The target was a flagellar hook associated protein from Bacillales, or possibly one domain of it.

Target sequence: MDKTSFHPIHSLPVNRTHHKPVKADKLTQTPFSLQLQSAIQSKNQLTISKHATERLEQRGINISQERWNRIEEKVSQAKAKGVSDSLVLLKDAALIVSAKNNTVITAMGRQEAEEQIFTNINGTIVMEN

Starting binder sequence: QIVLSKRERNRVMDRVEIYLFQAGEDEIDNLSYMQERRFLRRLISKGFTNPNELDSAEVVAEFRAFLAEEAAAAQ

The predicted pose of the binder on its target:
Amino acid sequence: MDKTSFHPIHSLPVNRTHHKPVKADKLTQTPFSLQLQSAIQSKNQLTISKHATERLEQRGINISQERWNRIEEKVSQAKAKGVSDSLVLLKDAALIVSAKNNTVITAMGRQEAEEQIFTNINGTIVMEN
Amino acid sequence: QIVLSKRERNRVMDRVEIYLFQAGEDEIDNLSYMQERRFLRRLISKGFTNPNELDSAEVVAEFRAFLAEEAAAAQ
């Protein structure tokens, strides 16, 4: 049992990982579970652009972390369906989200959104609150 | 008349930011405050003042030209 784990066949593999793919800059060696957890978190987490942060503040829009988590989940589901650009409608706000870049591009109040025409949107997410 | 209110400037920049992020030009988010003001001024001077009339390809081209000019000026 133990001897077969270093079987000579193992000494032969043209292992693509031997090409030293991009090393993690801050994690030069990690347990597999830590590396997997980091990849999962970064894949699902939305970045809020500087401009979106400013717009949320200017318009007095507060979104709880629980609501951000649900927005992230919905955006991820939409991305799996091929959505690249989403309009996310909340009770009091509208967000423009790039699923491709995992980024909230901008935010505005619902009344302000009603005054605009949004083109290049291929998905809409409606959340009651 | 090329003087835009704060509301009109915000609407132009919201559309510009959408177009640039959609084109992969997320460097717009890294501009300093003064760089962003210079970029908006450039757009206004070229007549980019109505968000419903902005063309995505033209916005992207103007941004790339702006970045190149900014980099050259920093030498």

All structures and binding outcomes described here were predicted by computer rather than measured.

Introducing Tyr19→Gln and Gln22→Ile into the binder's first helix brought a decline in predicted binding. Tyr19 had only grazed target Thr119, whereas Gln22 had rested against target Asp85 and hydrogen-bonded to the backbone of target Asn120. Isoleucine cannot supply that side-chain bond, which may have mattered, but the candidate could not be placed reliably on the target. The starting design remained the baseline.

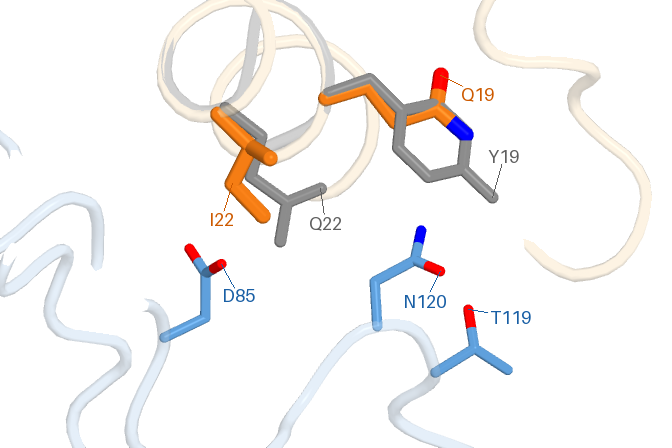
Gln22→Ile and Tyr19→Gln are overlaid on the earlier design's pose near target Asp85, Thr119 and Asn120, with old side chains gray, new ones orange and target residues blue. Only one of the repeated predictions is pictured each time, with dashes for its possible hydrogen bonds; the text counts only contacts that most of the models share.

For Glu17→Gln with Phe21→Asp, also in the first helix, the computed change in binding was a decrease. Glu17 had lain against target His51, and Phe21 had covered target Ser49, Thr103 and Ile105 while its backbone bonded to target Asn101. No dependable structure emerged, though replacing an aromatic ring with a charge on this partly nonpolar patch was a plausible cost. Neither swap was kept.

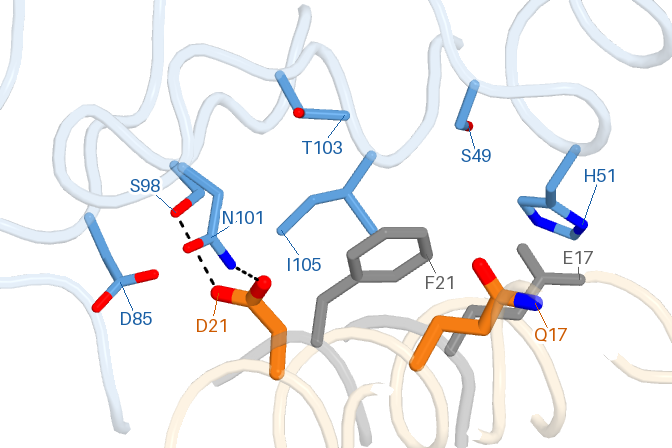
Phe21→Asp and Glu17→Gln are shown with target Ser49, His51, Asn101, Thr103 and Ile105.

Predicted binding with Asp29→Arg in the second helix and Leu31→Phe in the following loop worsened sharply. Asp29 had nestled against target Ser49 and Lys50, hydrogen-bonding to the backbone of target Lys50 and His51, and the backbone of Leu31 had also bonded to that lysine. Arginine cannot accept bonds from backbone amides as a carboxylate does, a possible explanation, although the new arrangement was uncertain. The baseline stood.

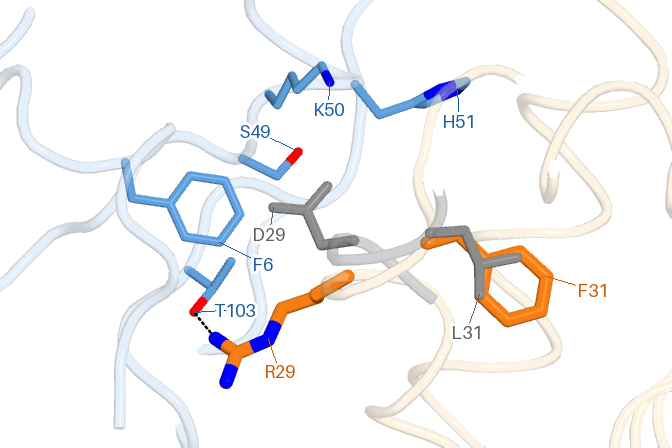
Asp29→Arg and Leu31→Phe are shown with target Phe6, Ser49, Lys50, His51 and Thr103.

Putting Arg7→Leu and Ile18→Thr into the first helix gave weaker modelled binding. Arg7 had formed a salt bridge with target Glu115, and Ile18 had sat against target Ile96 and Thr106. The swaps removed a charge and shrank a hydrophobic side chain together, and without a trustworthy pose their effects remained unclear. Both were discarded.

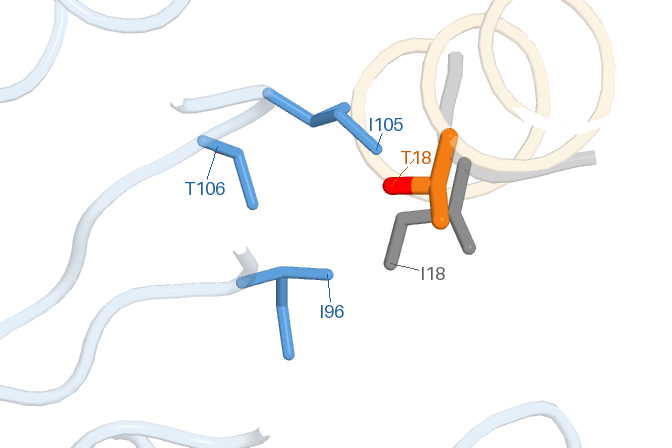
Ile18→Thr is shown beside target Ile96, Ile105 and Thr106.

The predicted effect of Arg7→His with Ile18→Trp was a decrease in binding. Histidine, shorter and mostly neutral, would be unlikely to preserve the salt bridge to target Glu115, and tryptophan may have been too bulky for the space beside target Ile96 and Thr106. This candidate also lacked a reliable placement and was dropped.

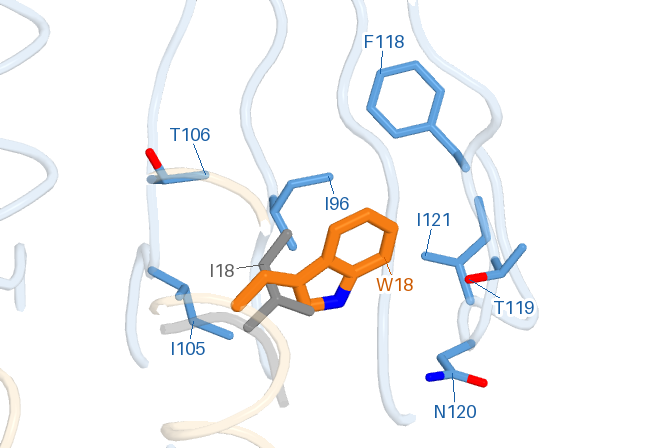
Ile18→Trp is shown among target residues including Ile96, Ile105, Thr106 and Phe118.

Computed binding with Tyr19→Gln and Gln22→Ser held about level. Binder Gln19 made no lasting contact, and Ser22 only brushed target Asp85 and Asn120, so the original contacts appeared dispensable. Since the earlier Gln22→Ile candidate also carried Gln19, its decline pointed to isoleucine suiting this polar site less well than serine. The baseline was unchanged.

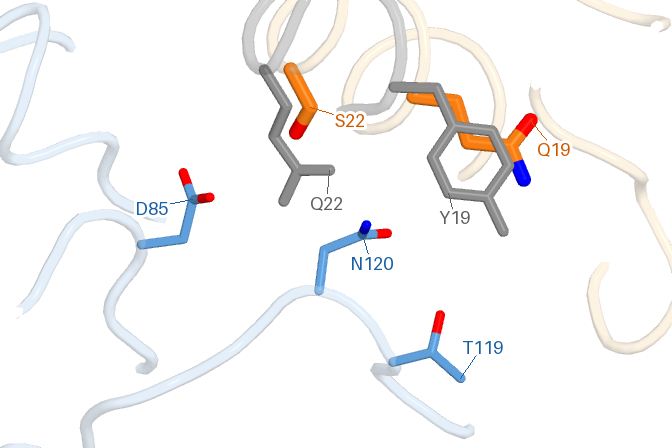
Gln22→Ser and Tyr19→Gln are shown with target Asp85, Thr119 and Asn120.

Introducing Arg7→Lys and Leu31→Val produced no appreciable shift in predicted binding. Lys7 did not maintain the salt bridge to target Glu115, and Val31 kept only a glancing contact with target Lys50 in place of the backbone hydrogen bond. Neither interaction therefore seemed essential, but the swaps were not adopted.

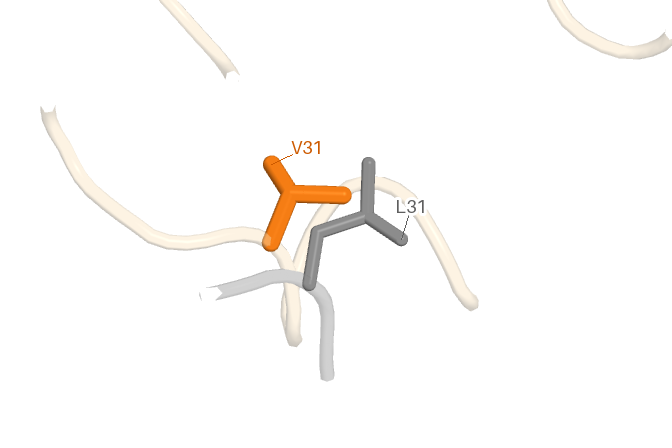
Leu31→Val is shown with no target residue near enough to be drawn.

For Gln22→Glu with Glu36→His, the modelled change in binding was downward. Glu36, in the binder's third helix, had made no persistent contact, while Gln22 had lain against target Asp85. Repulsion between the new glutamate and that aspartate was a reasonable suspicion, though the complex was too uncertain to confirm it. The candidate was set aside.

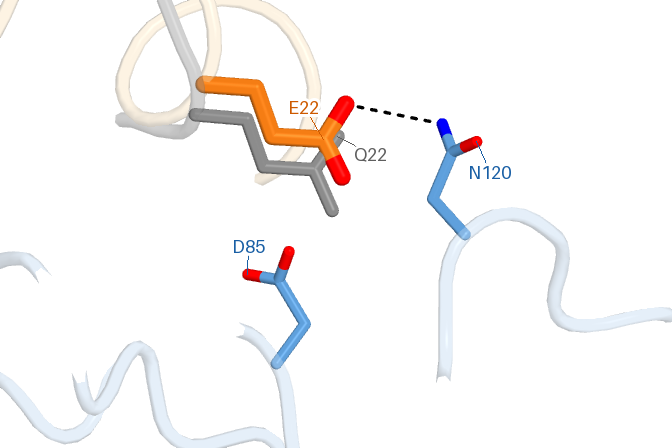
Gln22→Glu is shown next to target Asp85 and Asn120.

Binding with Arg15→Glu and Phe21→Glu, both in the first helix, was predicted to worsen. Arg15 had hydrogen-bonded to the backbone of target Ile117, and Phe21 had shielded target Thr103 and Ile105. The new contacts could not be established, but the result echoed the earlier acidic replacement of Phe21, again without isolating it. The starting design stayed in place.

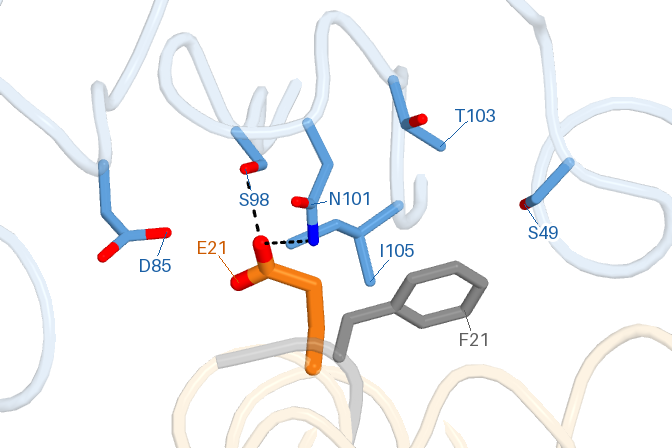
Phe21→Glu is shown with target residues including Ser49, Asn101, Thr103 and Ile105.

Making the swaps Arg7→Asn and Leu31→Glu led to a decline in computed binding. No credible pose was obtained. Their former bonds to target Glu115 and Lys50 had already been lost without penalty in the Lys7 and Val31 candidate, so those contacts alone did not explain the decline. Neither swap was retained.

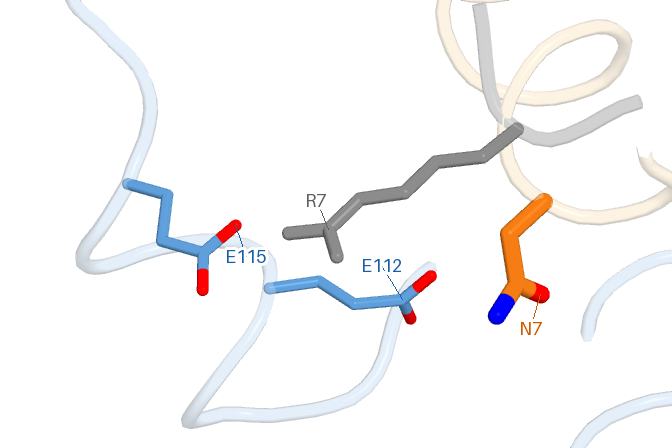
Arg7→Asn is shown near target Glu112 and Glu115.

The predicted change for Arg11→Gln with Arg15→Gln, in the first helix, was a large increase in binding. Arg11 had merely skimmed target Glu115 and Gln116, whereas Gln11 hydrogen-bonded to that glutamate. Gln15 bonded to target Gln116 instead of the Ile117 backbone used by Arg15. Binder loop residue Asn52 also engaged, settling against target Gln116 and bonding to the backbone of target Glu115 and Ile117. The shorter, neutral glutamines may together have made room for it. This candidate became the baseline.

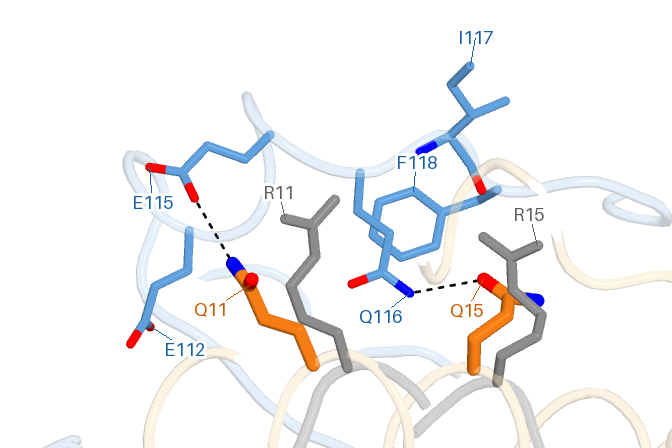
Arg15→Gln and Arg11→Gln are shown with target Glu112, Glu115, Gln116, Ile117 and Phe118.

Modelled binding with Met13→Tyr in the first helix and Asn52→Tyr in the loop worsened greatly. Tyr13 leaned on target His51, which methionine had scarcely reached. Tyr52 still touched target Ile117 but lacked asparagine's hydrogen bonds to the target backbone. Binder Asn10, Gln11 and Asp14 also lost their links to target Gln58, Glu115 and Arg59, respectively, suggesting that the added bulk disturbed the wider polar network. Both swaps were rejected.

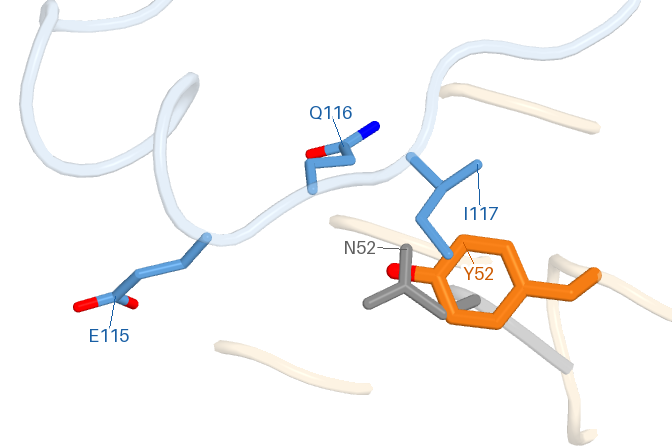
Asn52→Tyr is shown beside target Glu115, Gln116 and Ile117.

Introducing Asn10→Asp and Glu17→Tyr into the first helix yielded an improvement in predicted binding. Asp10 preserved asparagine's packing and backbone hydrogen bond with target Arg55 and its bond to target Gln58, while adding a salt bridge to the arginine. Tyr17 lay against target His51, as glutamate had, and binder Asp14 shifted its packing from target Thr106 to Arg55. Better charge pairing and an aromatic partner for histidine could each have helped. Both swaps entered the baseline.

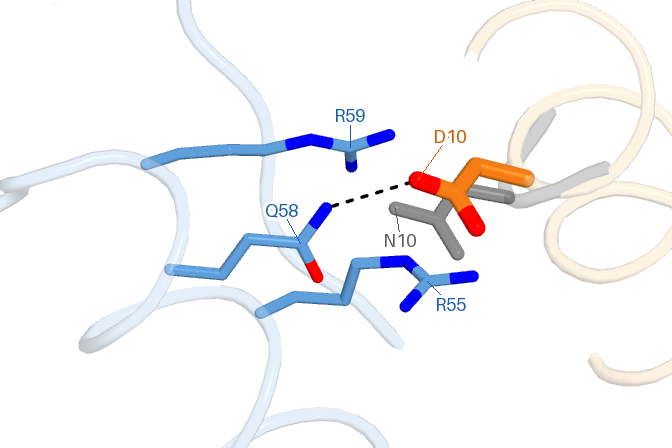
Asn10→Asp is shown with target Arg55, Gln58 and Arg59.

For Gln15→Tyr with Asp29→Trp, the computed result was a steep decrease in binding. Tyr15 kept the bond to target Gln116 and added one to the target Ile117 backbone. Trp29 rested on target Ser49 and Ile105 but gave up aspartate's bonds to the backbone of target Lys50 and His51. Despite extra contacts at binder Phe21 and Gln22, binder Asp10, Gln11 and Asp14 lost their links to target Gln58, Glu115 and Arg59. The added packing apparently could not offset these polar losses, and the baseline was kept.

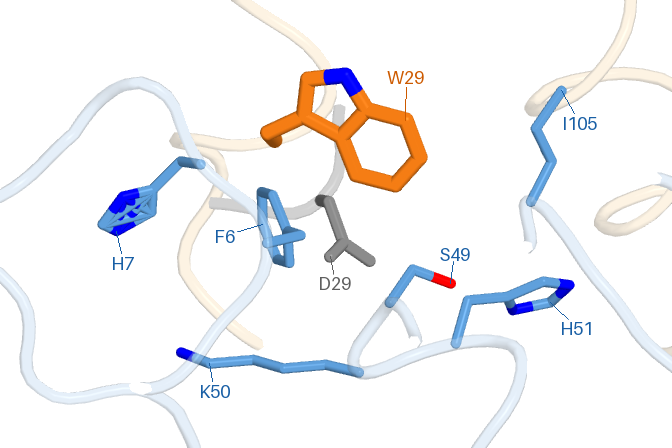
Asp29→Trp is shown with target residues including Ser49, Lys50, His51 and Ile105.

Predicted binding with Gln22→Arg and Asn52→Tyr weakened. Arg22 formed a salt bridge with target Asp85 and bonded to the target backbone at Asn120 rather than Thr119. Tyr52 held on to target Ile117 but lost asparagine's contacts with target Glu115 and Gln116. Binder Asp10 gained a salt bridge to target Arg59 while losing target Gln58, binder Gln11 lost target Glu115, and binder Lys6 approached the like-charged target Arg59. Tyr52 was again a suspect, though never tested alone. The candidate was not carried forward.

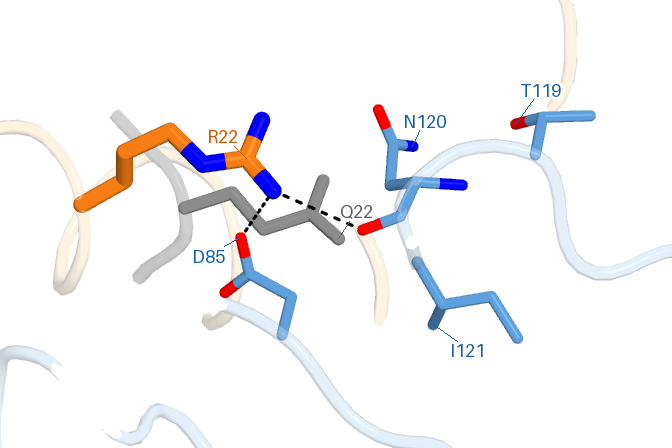
Gln22→Arg is shown with target Asp85, Thr119, Asn120 and Ile121.

Bringing in Arg7→Lys and Asp29→Asn gave a decline in modelled binding. Here Lys7 retained the salt bridge to target Glu115, but Asn29 only grazed target Ser49 and Lys50, without aspartate's bonds to the target backbone. Because asparagine is similar in size, this suggested that the carboxylate itself mattered. The baseline stayed as it was.

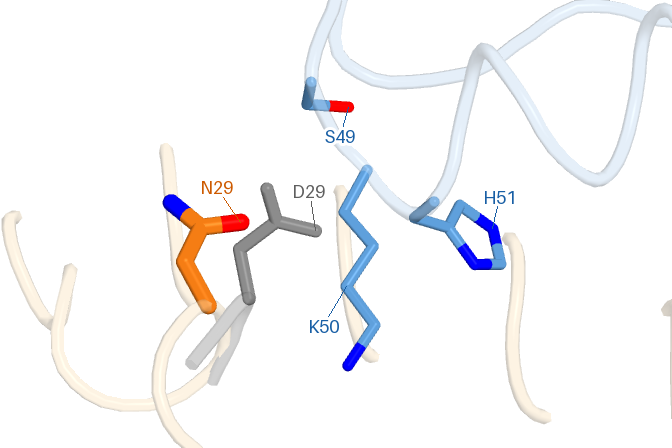
Asp29→Asn is shown beside target Ser49, Lys50 and His51.

The best design overall carried Asn10→Asp, Arg11→Gln, Arg15→Gln and Glu17→Tyr. Its interface was modelled with confidence, and its predicted binding was far better than that of the starting design.

Final binder sequence: QIVLSKRERDQVMDQVYIYLFQAGEDEIDNLSYMQERRFLRRLISKGFTNPNELDSAEVVAEFRAFLAEEAAAAQ

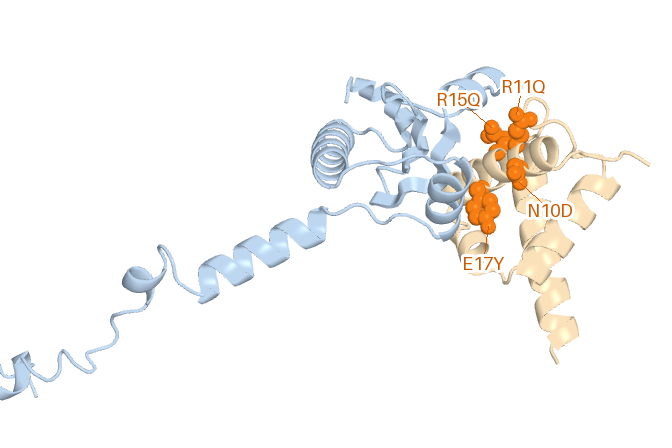
The final complex is shown with the target pale blue, the binder pale orange and the side chains that differ from the start as orange spheres.

Taken together, the predictions favored a first helix matched to several patches of the target. Acidic side chains at binder positions 10 and 14 complemented target Arg55 and Arg59, with binder Tyr17 against target His51. Hydrophobic binder residues Ile18 and Phe21 covered target Ile96, Thr103, Ile105, Thr106 and Phe118. Neutral amides at binder positions 11, 15 and 52 bonded along target Glu115 to Ile117, and an aspartate at position 29 gripped the target backbone at Lys50 and His51. Binder positions 7, 19, 22 and 31 tolerated some replacements but not others.

Because swaps came in pairs, preferences at single positions remained largely inferences. With that caution, the predictions disfavored replacing binder Asp29 and placing acids at position 21, threonine or tryptophan at 18, isoleucine or glutamate at 22, or tyrosine at 52. They favored new contacts that left the surrounding hydrogen-bond network largely intact.